# A minibinder against *Nocardia thailandica* group I truncated hemoglobin

Target hemoglobin: MSSIYDRLGGHDTLHRLVTDHYRRLFTDPLLADYFSAANPNRLVEAQVRFLGQALGGPEVYAGEPLRAAHAGLSITRADFERVAAHLADALHAAGIPAATAGEVLDALAPLSGEIVEGD

Starting binder, 91 residues: MLPNLSKEEWIRVFKRQLAFVRRNAAANTRFPGAFKFMESLLKRTIEELERARSDEEIRAVVRRYMRYMRELFEYLMEKEREEEEEEEEEQ

Folding the sequences together gives this model.
């Protein structure tokens, strides 16, 4: 059975998707605090490694554990859901079939427990 | 795509971002011009929102902010890539 990563189109597709996703996040005034102080290319590359690994690709994420990387940012569930909505839009813009896009979003939903603070 | 926030809610959003940018400008020296650009853009955005008289004017101000931030993103992606290429050539 092929991985979500393979069905998505592999590394090049993932890189374009993540770049478009971060462009949307960086320009969204409700999320800009989380992203505008960072080096966007380095964030994109880290996210490509994280998602590639999470979706069954060959990438290896060696950065900070997810909870530690987001500690102190006070990310709410509404913020997390807004980030996910942008990803859904980026998947659609990239022409990813709805079934595959759904699998990507479903794979990432459990990560809210590592990222969201408060509630 | 833009949430239907009031003028006052948008001003609070942008004031929070302005405070964030000011707190982090000294700590992030890699692209200091980007932080100065963001500070200037945020100040102008808040001023224009304070003068806005309709939902249409509010949305236009927010969309203009978003357009400039998108352009900044593309600039930063290009600058960071150029620096990485220079570092690799020196090694």
């Amino acid at each position: 059975m092929s991985s979500i990563y393979d069905r998505l189109g592999g590394h090049d597709t993932l890189h374009r998707l993540v770049t478009d996703h971060y462009r949307r996040l960086f320009t969204d005034p409700l999320l800009a605090d989380y992203f505008s102080a960072a080096n966007p290319n380095r964030l994109v590359e880290a996210q490509v490694r994280f998602l590639g690994q999470a979706l069954g690709g060959p990438e290896v994420y060696a950065g900070e554990p997810l909870r530690a990387a987001h500690a102190g940012l006070s990310i709410t569930r509404a913020d997390f859901e807004r980030v996910a909505a942008h990803l859904a839009d980026a998947l659609h813009a990239a022409g990813i079939p709805a079934a595959t896009a759904g699998e990507v979003l479903d794979a990432l939903a459990p990560l809210s427990g590592e990222i969201v603070e408060g509630d | 795509m833009l949430p239907n926030l009031s003028k006052e809610e948008w001003i609070r959003v942008f004031k929070r971002q302005l405070a964030f940018v000011r707190r982090n400008a000294a700590a992030n020296t890699r692209f200091p011009g980007a932080f100065k650009f963001m500070e200037s853009l945020l100040k102008r955005t808040i001023e224009e929102l304070e003068r806005a008289r309709s939902d249409e004017e509010i949305r236009a101000v927010v969309r203009r902010y978003m357009r400039y931030m998108r352009e900044l993103f593309e600039y930063l992606m290009e600058k960071e890539r150029e620096e990485e290429e220079e570092e690799e050539e020196e090694q």

Binder helix 1 ran across target P29, L30, D33 and A37, while helix 3 covered target F26 and P40, approaching R23 on one side and N41 on the other. All structures and outcomes here are a model's predictions, unverified by experiment.

Each step was compared with the baseline, the best design up to then. Residues are the binder's unless labelled as the target's.

## Around target F26 and P29

Where R70Y+F73Y+E74I was introduced, predicted affinity fell sharply. F73 had nestled among target T19, Y22, R23, F26 and P40; tyrosine stayed there and hydrogen-bonded to the target T19 backbone. Y70 removed a positive charge beside target R23 but lost target T27, and I74 made no lasting contact. L76 and M77 also lost packing, suggesting that helix 3 sat less snugly.

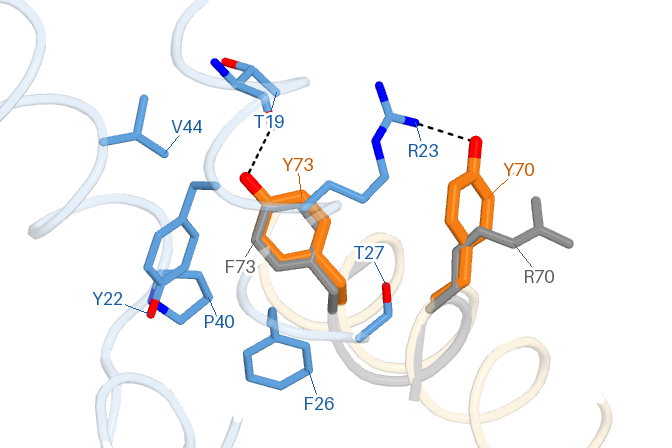
F73Y and R70Y near target T19, R23, F26 and T27, with old side chains gray, new ones orange and target residues blue. Throughout, dashed lines are the polar contacts of just the one model drawn; some don't hold up in repeat predictions, and the text doesn't count them.

Variant V13F+L76V behaved as a severely compromised binder in the model, which could not place it reliably. V13 had rested on target P29 and L30, and L76 on target F26 and P40. A larger side chain may have crowded the first patch, or a shorter one left a gap at the second.

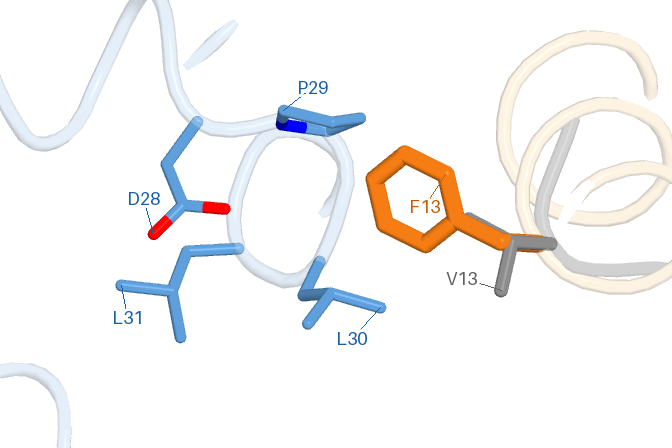
V13F, laid onto the baseline pose, beside target D28, P29, L30 and L31.

The next step was Y65P+E80W, and a large predicted impairment followed, with no dependable binding geometry. Y65 had lain against target P29, while E80 had hydrogen-bonded to the backbone of target N41 and R42. Proline could have disrupted helix 3, and tryptophan could not accept hydrogen bonds as glutamate had.

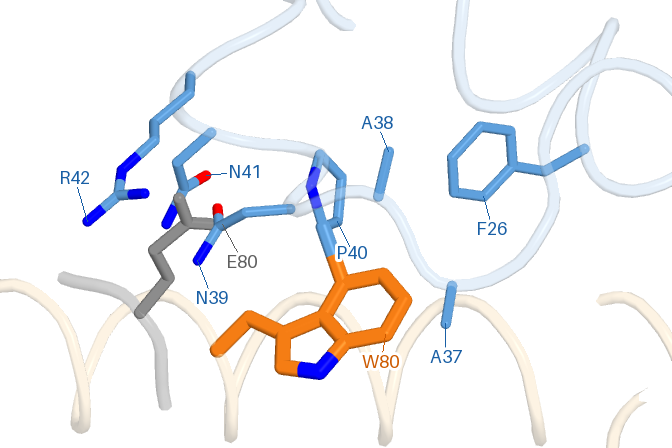
E80W beside target N39, P40, N41 and R42.

With F73Y+E80R, the binder appeared in the model to bind less tightly. Y73 again reached the target T19 backbone, while R80 gave up the glutamate's hydrogen bonds and brought positive charge near target R42. That repulsion was a plausible cost, as was burying the tyrosine hydroxyl.

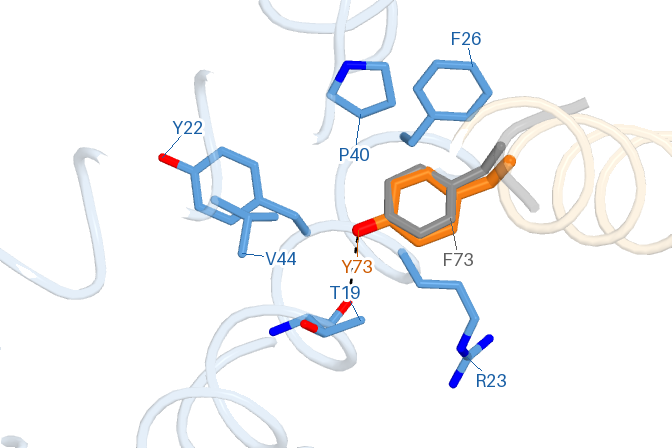
F73Y among target T19, Y22, R23, F26 and P40.

Where W10V+Y65L was made, computed affinity plunged and the binder's placement became uncertain. Both aromatic rings had covered target P29, with W10 also reaching target L30. Proline stacks well against flat rings, and the smaller aliphatic replacements probably could not provide the same cover.

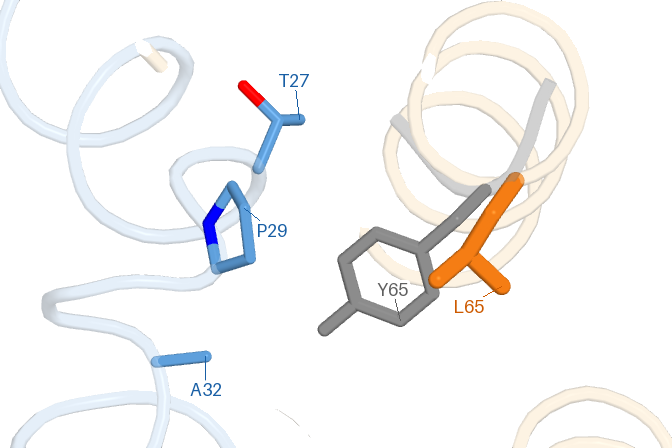
Y65L, superposed on the baseline pose, near target T27, P29 and A32.

## The target S36–A37 loop and the helix 3 face

Variant N28Y+R70A behaved as an improved binder in the prediction and became the baseline. N28 had hydrogen-bonded to the target A37 backbone; Y28 instead packed against that residue and bonded to the target S36 backbone, although F35 lost target A37. A70 only grazed target R23 and T27, giving up packing but removing a like-charge pairing. Either edit could have supplied the gain.

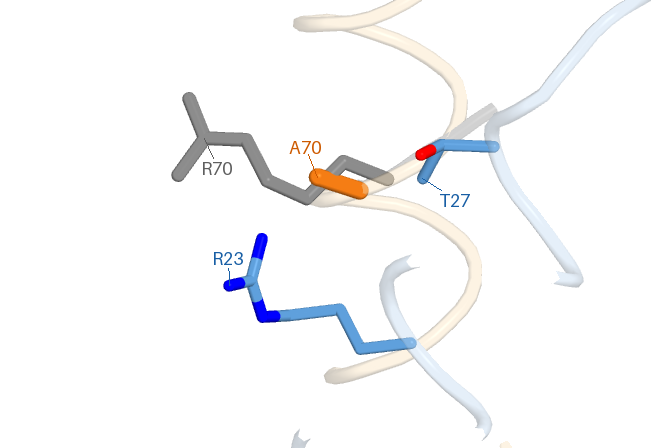
R70A opposite target R23 and T27.

M1L+L76M was applied to this baseline, and predicted binding was impaired. L1 made a backbone hydrogen bond to target R82, and M76 kept the leucine's partners, target F26 and P40. These contacts did not explain the loss, though flexible methionine may have fitted less well than branched leucine.

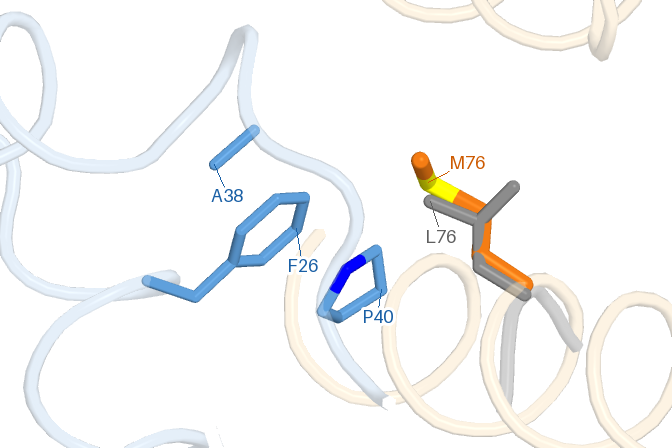
L76M near target F26, A38 and P40.

With F20V+Y28N+Y68E, the binder was expected to bind about as tightly, so the baseline stood. V20 kept target D33 but lost target A37, N28 had no stable partner, and position 68 stayed out of the interface. F35 picked up target A38. Undoing N28Y without evident cost hinted that R70A had driven the earlier gain, although the accompanying edits left this uncertain.

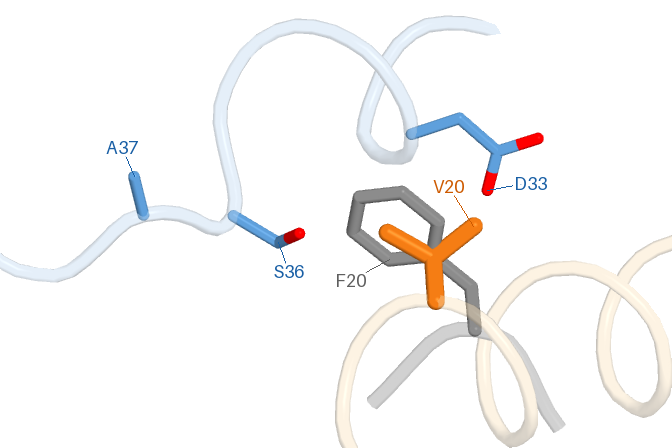
F20V beside target D33, S36 and A37.

Where F14H+F73H was made, predicted affinity dropped steeply, and no trustworthy complex emerged. F14 had touched target P29, and F73 had filled the patch around target F26. Histidine is smaller and more polar, so it probably matched one or both surfaces poorly.

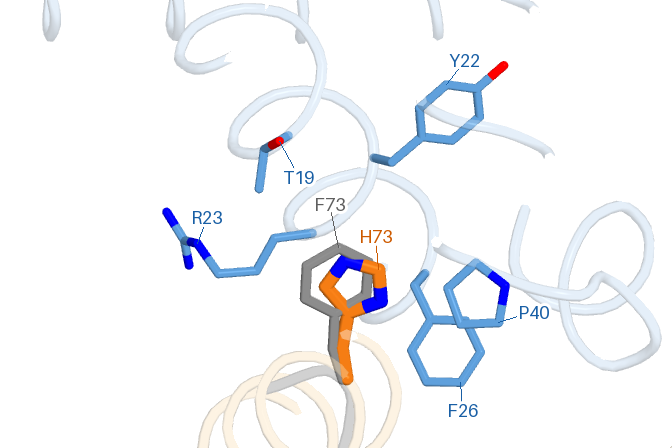
F73H among target T19, Y22, R23, F26 and P40.

## Target A32 to N41

Variant R16K+Q17V+A27V behaved in the model much like the baseline, which was kept. K16 preserved the salt bridge to target D33, V17 added target P29 to the existing target A32 contact, and V27 reached target A38. R30 gained a hydrogen bond while Y28 and E84 lost theirs, so gains and losses may have cancelled.

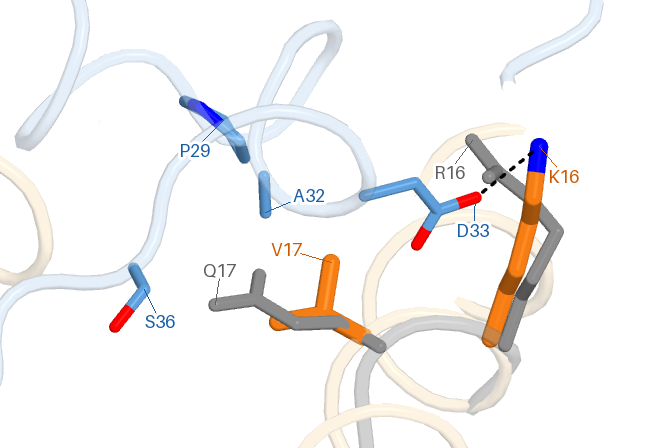
Q17V and R16K near target P29, A32, D33 and S36.

The binder was next changed by F20V+Y65F, with no clear net effect on predicted binding, and neither edit was kept. V20 only skimmed target D33 and no longer packed on target A37, while F65 still covered target P29. Neither the ring at position 20 nor the hydroxyl at 65 seemed essential.

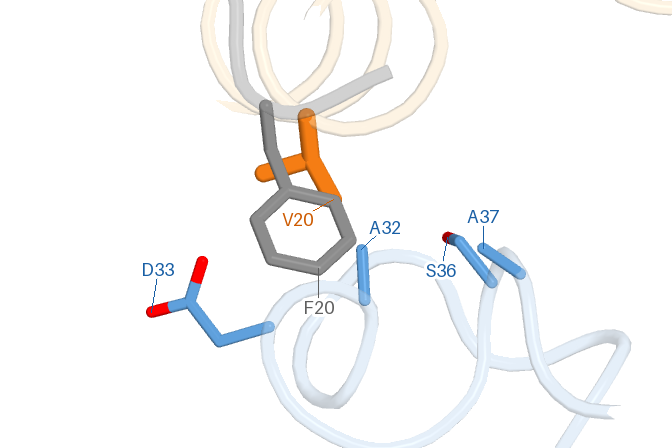
F20V near target A32, D33, S36 and A37.

With M69L+L76Y+E80R, the modelled binder appeared to bind far less tightly. L69 retained target F26 and T27, Y76 retained target F26 and P40 and added a backbone hydrogen bond to target N41, and R80 formed a salt bridge with target E45. However, M77 lost target P40 and E84 lost target N41. The bulkier Y76 may have displaced its neighbours, but no single edit could be blamed.

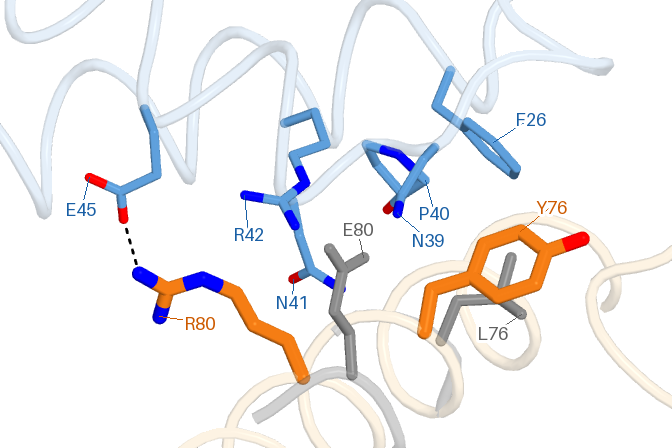
E80R and L76Y near target F26, P40, N41, R42 and E45.

Where R16K+A27V+M38Y was made, computed affinity was roughly preserved, and the baseline stayed. Lysine again paired with target D33, suggesting that either positive side chain would serve. V27 and Y38 turned glancing contacts with target A37 and S36, respectively, into packing, without apparent benefit.

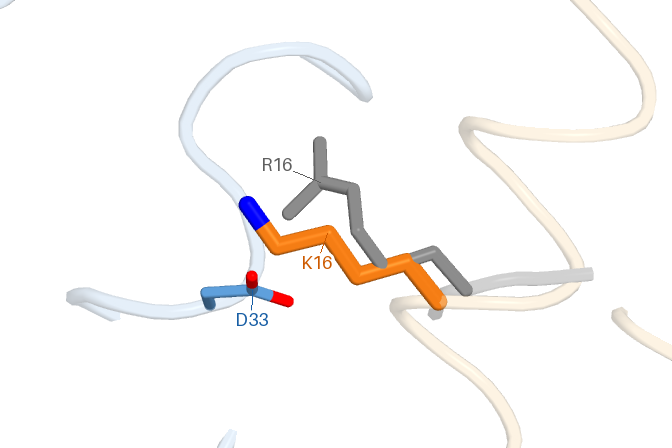
R16K opposite target D33.

## Target T27 and the flanking contacts

Variant M1L+M66R+R81P behaved as a stronger predicted binder and became the new baseline. R66 kept the methionine's contact with target P29 and extended to target T27, as arginine's long aliphatic stem allows. L1 still only brushed target R82, and P81 came lightly against target N39. Y28 shifted its hydrogen bond to the target S36 side chain, while Q17 and E84 lost contacts. M66R was a plausible contributor, but was never tested alone.

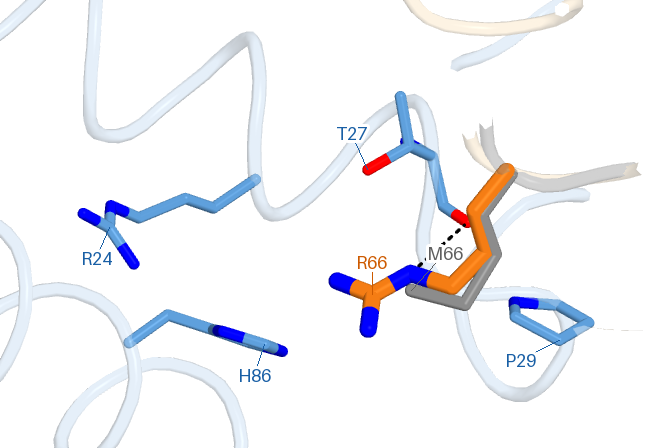
M66R near target R24, T27, P29 and H86.

F20I+L76M+E85A came next, and predicted binding weakened. I20 lost target A37, Y28 let go of target S36, and A85 only grazed target R42. M76 still lay on target F26 and P40 but lacked the backbone hydrogen bond to target N41 that L76 made in this baseline. Since F20V had been tolerated and L76M had already appeared in a weaker variant, methionine was the likelier cause.

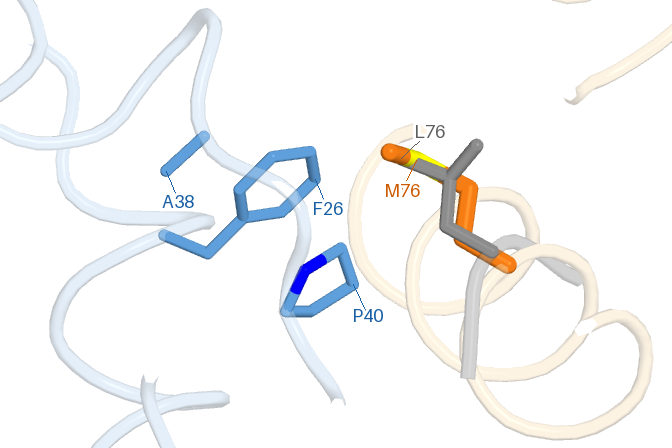
L76M beside target F26, A38 and P40.

With F20W+Y28W, the binder was predicted to hold the target less tightly. The tryptophans hydrogen-bonded to the backbone of target D33 and S36, respectively, but W20 lost target A37, the bond to the target S36 side chain disappeared, and R66 left target T27. The larger rings may have shifted the binder away from its better fit.

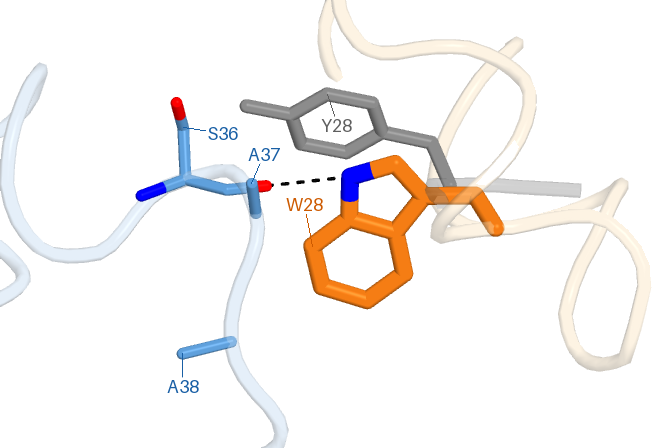
Y28W against target S36, A37 and A38.

Where F14Y+F73A+L76Y was made, expected affinity collapsed, and the model found no reliable arrangement. Alanine removed the ring that had spanned target Y22, F26 and P40, probably leaving a cavity. The tyrosines added bulk and polarity beside target P29 and F26, and may also have contributed.

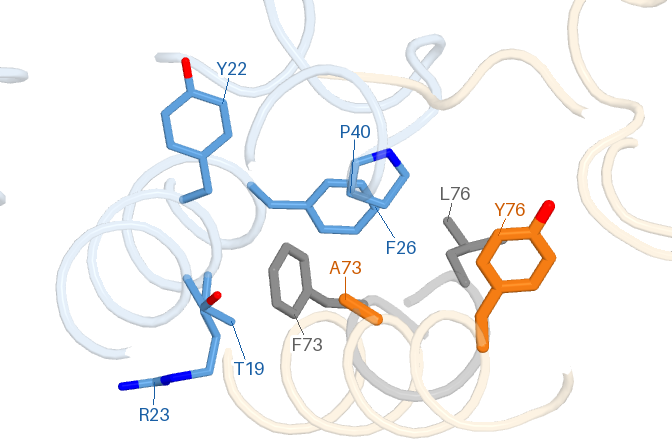
F73A and L76Y, placed on the baseline pose, near target T19, Y22, R23, F26 and P40.

## What the target favored

The best design carried M1L+N28Y+M66R+R70A+R81P. Its interface was modelled with confidence, and its predicted binding was far better than that of the starting binder.

Best design: LLPNLSKEEWIRVFKRQLAFVRRNAAAYTRFPGAFKFMESLLKRTIEELERARSDEEIRAVVRRYRRYMAELFEYLMEKEPEEEEEEEEEQ

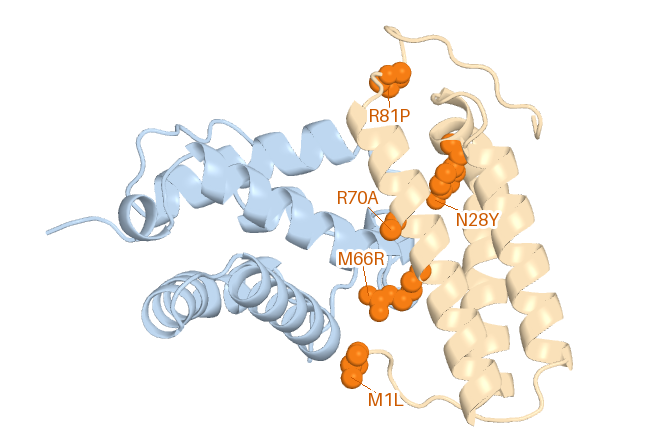
The complete final complex, with the target pale blue, the binder pale orange and side chains changed from the start shown as orange spheres.

The predictions favored two nonpolar patches, though every step combined edits, so individual preferences remained inferences. Around target F26 and P40, they favored phenylalanine at 73 and leucine at 76, supported by M69, L72 and M77. Every variant that altered 73 or 76 fared worse, even with conservative substitutions. Around target P29 and L30, they favored rings at 10, 14 and 65, where tyrosine or phenylalanine served, and a compact valine at 13.

At the edges, the best design had a small, uncharged residue at 70 opposite target R23, a long side chain at 66 reaching target T27, and tyrosine at 28 against target S36 and A37. Positions 16, 17, 20, 27 and 38 tolerated some change. The predictions argued against arginine or tryptophan at 80, proline within helix 3 at 65, paired tryptophans at 20 and 28, and accepting poorer packing in exchange for a new hydrogen bond or salt bridge.